# Substitutions in an antibody against a sulfur carrier protein

Our target is the molybdopterin synthase sulfur carrier subunit from Gammaproteobacteria: MALVCFNASLEKHAGCANLTVAAQNYRALLEELTQRLPQLTQEVLTPLALVIDGEIVQEPFLADFSADAELHFIEKIAAG

We start from this antibody Fv, with heavy (HC) and light (LC) chains each numbered sequentially: VH: EVQLVQSGAEVKKPGSSVKVSCKASGGSLGKLIVSWVRQAPGQGLEWMGVIILIVGDINYAQKFQGRVTITADESTSTAYMELSSLRSEDTAVYYCARSKKGGRMYTFDYWGQGTLVTVSS VL: NFMLTQPHSVSESPGKTVTISCTRSSGSISRRYLQWYQQRPGSAPTTVIYEGDKRPSGVPDRFSGSIDSSSNSASLTISGLKTEDEADYYCQSYDRSHRQYVFGGGTKLTVL

Modelled complex:
Amino acid sequence: MALVCFNASLEKHAGCANLTVAAQNYRALLEELTQRLPQLTQEVLTPLALVIDGEIVQEPFLADFSADAELHFIEKIAAG
Amino acid sequence: EVQLVQSGAEVKKPGSSVKVSCKASGGSLGKLIVSWVRQAPGQGLEWMGVIILIVGDINYAQKFQGRVTITADESTSTAYMELSSLRSEDTAVYYCARSKKGGRMYTFDYWGQGTLVTVSS
Amino acid sequence: NFMLTQPHSVSESPGKTVTISCTRSSGSISRRYLQWYQQRPGSAPTTVIYEGDKRPSGVPDRFSGSIDSSSNSASLTISGLKTEDEADYYCQSYDRSHRQYVFGGGTKLTVL
Repeated sequence: MALVCFNASLEKHAGCANLTVAAQNYRALLEELTQRLPQLTQEVLTPLALVIDGEIVQEPFLADFSADAELHFIEKIAAG
Repeated sequence: EVQLVQSGAEVKKPGSSVKVSCKASGGSLGKLIVSWVRQAPGQGLEWMGVIILIVGDINYAQKFQGRVTITADESTSTAYMELSSLRSEDTAVYYCARSKKGGRMYTFDYWGQGTLVTVSS
Repeated sequence: NFMLTQPHSVSESPGKTVTISCTRSSGSISRRYLQWYQQRPGSAPTTVIYEGDKRPSGVPDRFSGSIDSSSNSASLTISGLKTEDEADYYCQSYDRSHRQYVFGGGTKLTVL
């Protein structure tokens, strides 16, 4: 199962530092997280980029990831 | 082609602290994953902690929790490791290490030259 | 947390083949997280195998890695041994549950 690691801001909404998920793509990830952690809403998550095993995905809508992935959410990086 | 250059050797007394620096040349630390690994004389490699700069995430080895502090200064491309309450068994060479790419967080592809810290009374 | 167990030392003659094992104590060993490092005396480690069986550029193809799921172990194999291969070798993995990097205890390779 993939591991989601929350920063301090998201940890406040999530109530935990990290969480394992069955999801293997972005859409499933949002659905699983918001269902299991009601204070972590899609409104909070959809503005963020997804980091998959240390690689930034700025527009993660179609992103897939392995069942062994380590995932982070970050503020999107403004184009130069 | 990132080169990691560490600060020089230090001699410390028991109970004091040491702060080792690791400067990335030829690149930026901004999106880097930097680990600290130590090696006591005649002993194996021991992971101490990691800073994942892109997410601002820091994680320490359980053994060093409470004694180690890892920080970074993105403006100088420098990572730091501070170890407090030093004991004689903390005598070791301290390495910084990082992945070849930001997406390869599990591998240590580049290593600093090492910093010898000697703790003696 | 898990441990990675390596033999303390191995030796073999020049031109022969040696295999260094790395056994994970609990949980399934993963190719994706499994690396091997070579360390010569007085030097920093260098990567010889990453992701279980991949060689960085510049590492001779006589170095190879493998995973055996049934024994929950990894192996570093060095064929055509040269005296310059005499070094310490470490396996390394990642404990996802605790977000910890884990090194094996190291293996001293002697070429005689």

Every structure and binding effect here is a computed prediction, with no experiment behind it.

## Round 1: HC I52R / LC R96M

HC Ile52, in CDR-H2, grazes target Glu70 and His72. LC Arg96, in CDR-L3, forms a salt bridge with target Asp68 and hydrogen-bonds to the target backbone at Met1, Ala67 and Asp68.

With both replaced, the antibody is predicted to bind far better, and we carry both forward. HC Arg52 only brushes target Glu70, while LC Met96 rests against target Ala2, Leu3 and Asp68. Nonpolar packing may suit this patch, but we cannot credit either substitution alone.

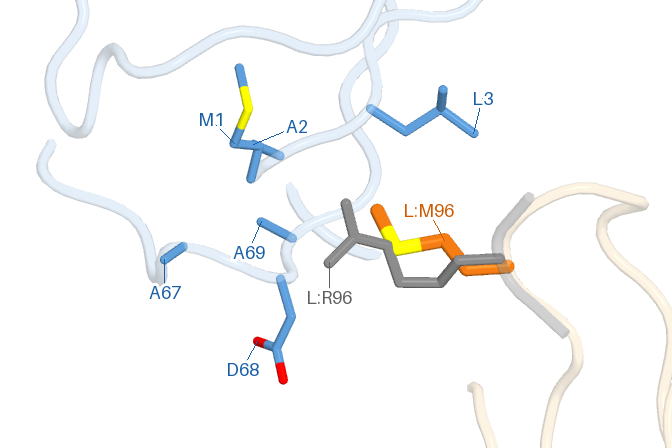
LC R96M near target Met1, Ala2, Leu3 and Asp68, with the old side chain gray, the new one orange and target residues blue. The close-ups each come from a single predicted structure, whose polar contacts are dashed; a bond that most other predictions lack is treated as absent in the text.

## Round 2: HC V55W

In CDR-H2, HC Val55 lies against the target's strand residues Val51 and His72. What about a much larger tryptophan?

Predicted binding stays about the same, so we keep valine. Tryptophan meets the same partners, and its extra bulk apparently adds little.

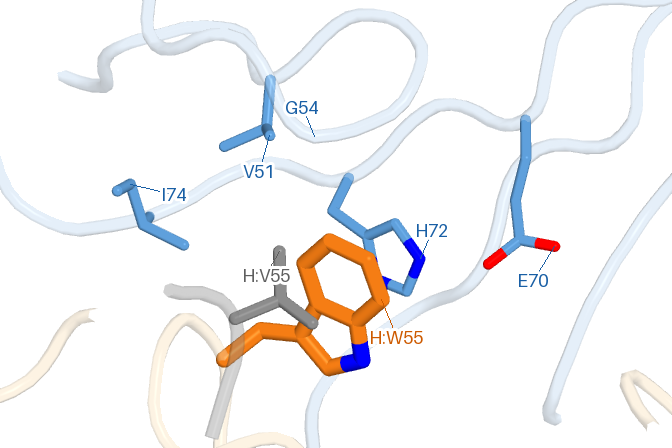
HC V55W beside target Val51, His72 and Ile74.

## Round 3: HC M105L

Moving to CDR-H3, we put leucine in place of HC Met105, which leans on the target's loop residue Asp53.

This variant is predicted to bind far worse than the best design so far. It has no reliable bound structure, so contacts cannot explain why such a conservative substitution costs so much.

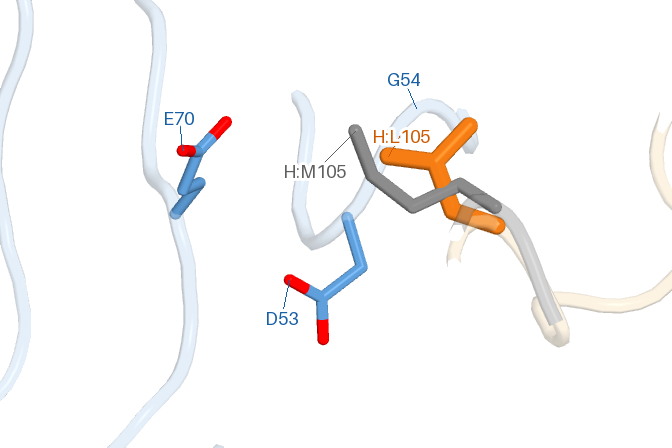
HC M105L with target Asp53, Gly54 and Glu70.

## Round 4: HC G102S

HC Gly102, also in CDR-H3, skims target Asp53, Gly54 and Glu55. We make it serine.

The result is predicted to bind worse, and glycine stays. Serine retains only a glancing contact with target Glu55. Perhaps the loop needs glycine's backbone freedom.

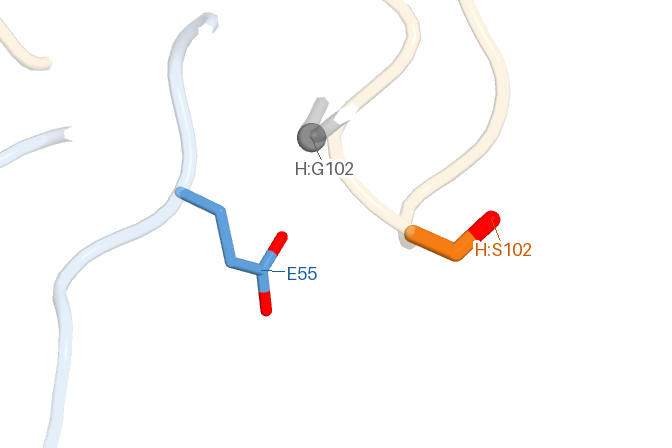
HC G102S near target Glu55, with the old binder laid onto the new pose.

## Round 5: HC K101N/Y106T

In the same loop, HC Lys101 has no lasting target contact, whereas HC Tyr106 both presses against target Asp53 and hydrogen-bonds to it.

The pair is predicted to bind worse, and we drop it. Neither new residue holds a steady contact, and LC Arg32 loses its bond to the backbone of target Asp68. Threonine is probably too short to stand in for tyrosine, though losing the lysine may also matter.

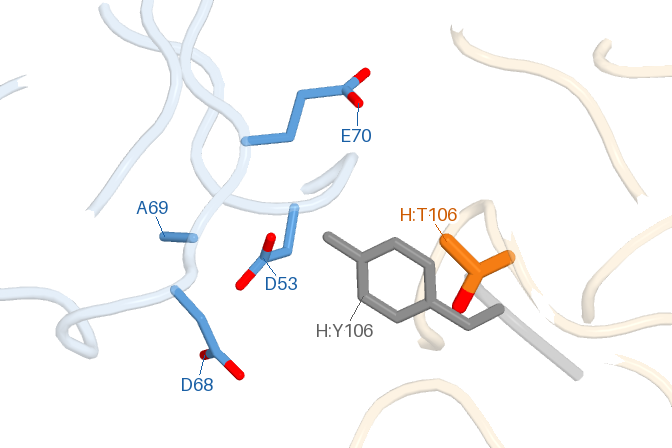
HC Y106T with target Asp53, Asp68 and Glu70.

## Round 6: LC R32H

LC Arg32, in CDR-L1, forms salt bridges with target Asp53 and Asp68 and bonds to the latter's backbone. We try histidine.

The variant is predicted to bind about as well, so arginine remains. Histidine gives up the bridges but nestles against target Asp68, to which LC Ser30 gains a hydrogen bond. Those gains may offset the loss.

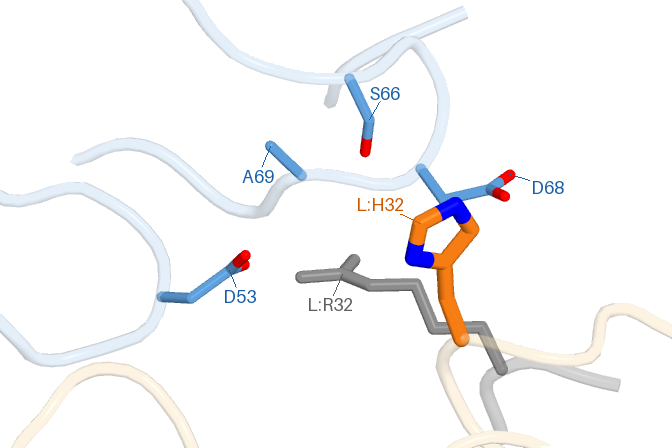
LC R32H beside target Asp53, Ser66 and Asp68.

## Round 7: HC K100E/M105G

Back in CDR-H3, we reverse the charge of HC Lys100, which has no consistent target partner, and remove the HC Met105 side chain that touches target Asp53.

Together they give a design predicted to bind far worse, with no trustworthy placement, and we discard both. Lost packing, a looser loop or repulsion from the acidic target patch could each contribute.

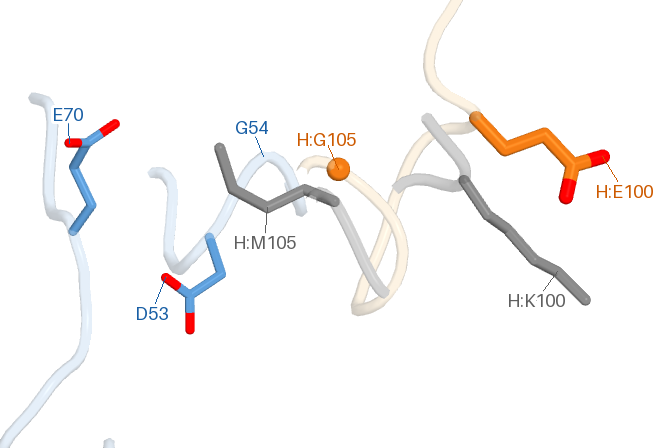
HC K100E/M105G with target Asp53, Gly54 and Glu70.

## Round 8: LC Y94R

LC Tyr94, in CDR-L3, hydrogen-bonds to Glu70 on a target strand. Suppose it becomes arginine.

The antibody is now predicted to bind far worse, and its bound position is uncertain, so we keep tyrosine. An opposite charge is apparently not enough; the ring's shape and the placement of its hydroxyl may matter more.

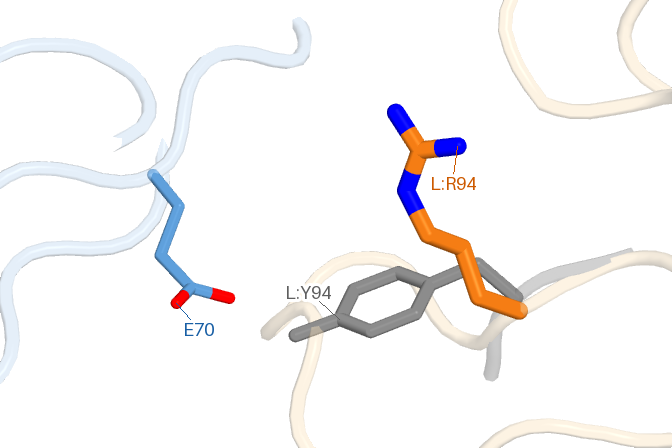
LC Y94R near target Glu70, with the variant laid onto the earlier design's pose.

## Round 9: HC M105S

We return to HC Met105, against target Asp53, this time with serine.

It is predicted to bind worse than the best design so far. Serine hydrogen-bonds to the backbone of target Asp53, but that seems not to replace the longer side chain's packing. LC Met96 also loses touch with target Ala2.

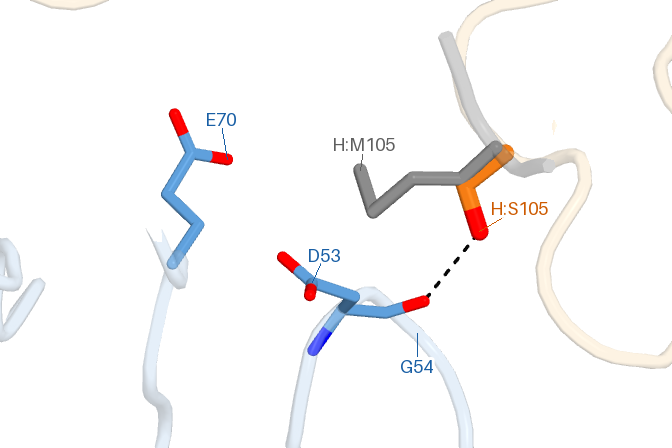
HC M105S beside target Asp53, Gly54 and Glu70.

## Round 10: HC G102A / LC R32S

Alanine replaces HC Gly102, at the edge of target Asp53 through Glu55. Serine replaces LC Arg32, the bridge to target Asp53 and Asp68.

This combination is predicted to bind far worse, and we set it aside. With no dependable complex to inspect, we can only suspect the lost charge and reach, a stiffer CDR-H3, or both.

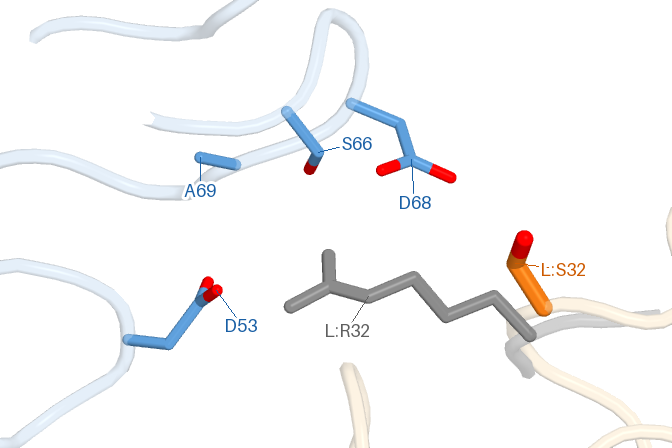
LC R32S near target Asp53, Ser66 and Asp68, with the variant laid onto the earlier design's pose.

## Round 11: HC G102A / LC R32K

Again alanine replaces the lightly touching HC Gly102, but now lysine takes over from LC Arg32 between the two target aspartates.

This too is predicted to bind worse than the best design so far, though by less. Lysine preserves both salt bridges, and alanine contacts target Glu55. Since the last two rounds share the alanine, lysine's advantage over serine plausibly reflects its charge and length. The remaining deficit could come from either substitution.

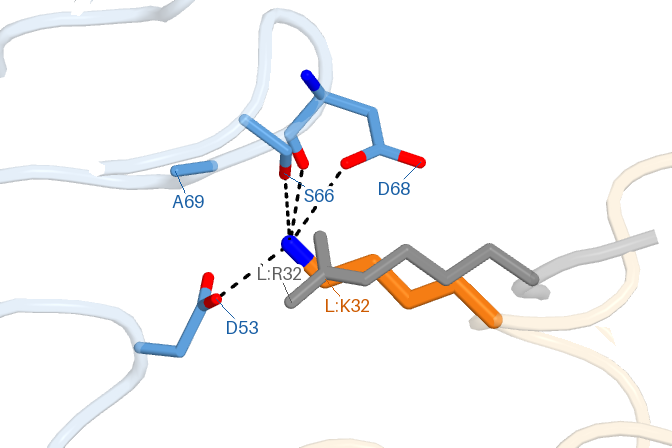
LC R32K with target Asp53, Ser66 and Asp68.

## Round 12: HC K100E / LC M96R

HC Lys100, without a steady target contact, becomes glutamate. LC Met96, lying against target Ala2, Leu3 and Asp68, reverts to arginine.

The variant is predicted to bind worse, so neither is kept. The glutamate finds no lasting partner. The arginine bonds to the backbone of target Met1 and touches target Leu3, while LC Tyr33 loses its packing with target Asp68. That fits a nonpolar preference at LC position 96, although the charge reversal clouds the comparison.

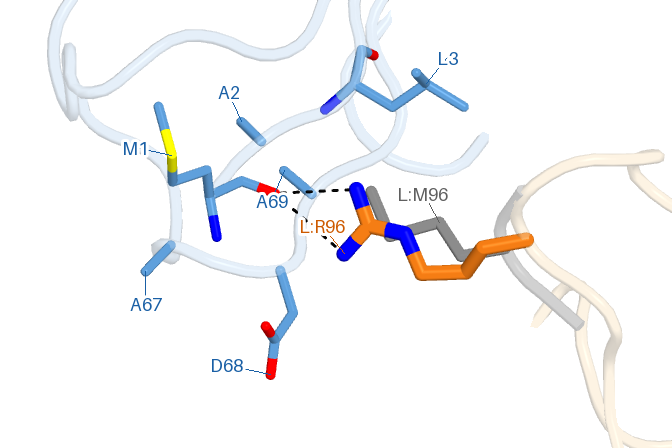
LC M96R near target Met1, Leu3 and Asp68.

## Round 13: LC S30N

LC Ser30, in CDR-L1, only just reaches target Asp68. We change it to asparagine.

This design is predicted to bind better and becomes the best design so far. LC Asn30 hydrogen-bonds to target Asp68, probably because the longer side chain brings a donor within easier reach.

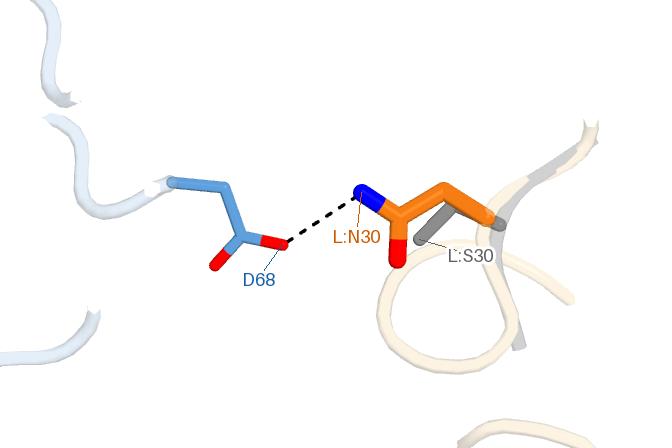
LC S30N beside target Asp68.

## Round 14: HC M105Y / LC M96L

At this point HC Met105 contacts target Asp53, and LC Met96 contacts target Leu3. They become tyrosine and leucine, respectively.

The pair is predicted to bind better, and both go forward. HC Tyr105 spans target Asp53, Gly54 and Glu70, hydrogen-bonding to the last, while LC Leu96 fits against target Leu3, Asp68 and Glu70. HC Arg52 gains a salt bridge to target Glu70, and HC Asp57 a hydrogen bond to target His72. This fuller network may explain the gain, which we cannot divide between the substitutions.

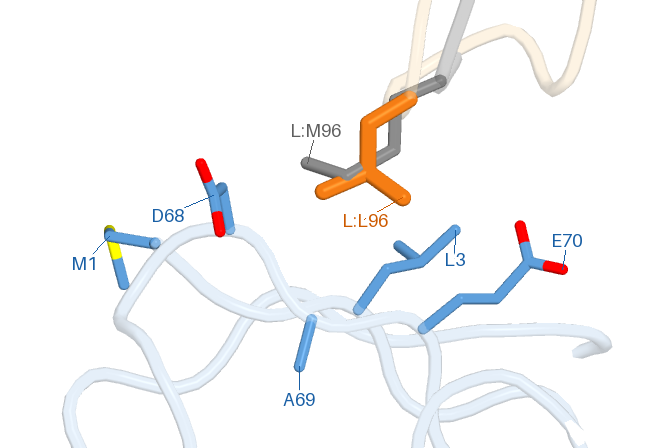
LC M96L with target Leu3, Asp68 and Glu70.

## Round 15: HC V55M / LC Y94N

HC Val55 now sits against target Val51, His72 and Ile74, and LC Tyr94 both touches and hydrogen-bonds to target Glu70. We substitute methionine and asparagine.

The antibody is predicted to bind far worse, with no credible bound arrangement, and we keep neither. The earlier single substitutions cast suspicion on losing the tyrosine, but this round does not isolate it.

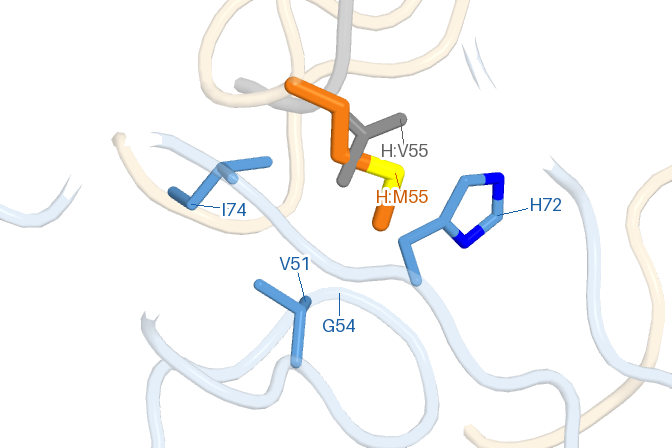
HC V55M near target Val51, His72 and Ile74.

## HC I52R/M105Y and LC S30N/R96L together

Our best design overall comes from round 14 and is predicted to bind far better than the start, with a confidently modelled interface.

Its sequence is: VH: EVQLVQSGAEVKKPGSSVKVSCKASGGSLGKLIVSWVRQAPGQGLEWMGVIRLIVGDINYAQKFQGRVTITADESTSTAYMELSSLRSEDTAVYYCARSKKGGRYYTFDYWGQGTLVTVSS VL: NFMLTQPHSVSESPGKTVTISCTRSSGSINRRYLQWYQQRPGSAPTTVIYEGDKRPSGVPDRFSGSIDSSSNSASLTISGLKTEDEADYYCQSYDLSHRQYVFGGGTKLTVL

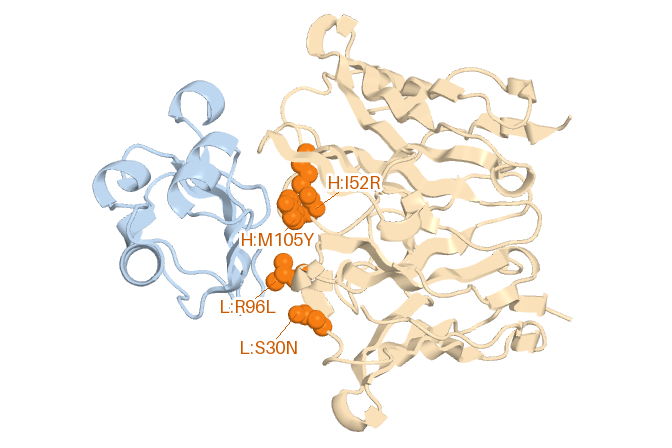
The final complex, with the target pale blue, the binder pale orange and side chains that differ from the start as orange spheres.

So what does this target want? The predictions favor surrounding its Asp53, Asp68 and Glu70 with hydrogen-bond donors and well-placed positive charges. Tyrosines at HC 105, HC 106, LC 33 and LC 94 combine packing with hydrogen bonds, and LC Asn30 adds an amide donor. Arginines at HC 52, LC 32 and LC 99 supply salt bridges, although histidine does about as well at LC 32.

Around that acidic center, the favored design uses nonpolar side chains: LC Leu96 against target Leu3, HC Ile54 against target Ile56, and HC Val55 on the target's strands, where tryptophan brings no gain.

The predictions argue against replacing LC Tyr94 or HC Gly102, and against leucine or a small residue at HC 105. More tentatively, because the evidence comes from paired substitutions, they disfavor shortening HC Tyr106, putting serine at LC 32, or giving up the CDR-H3 lysines.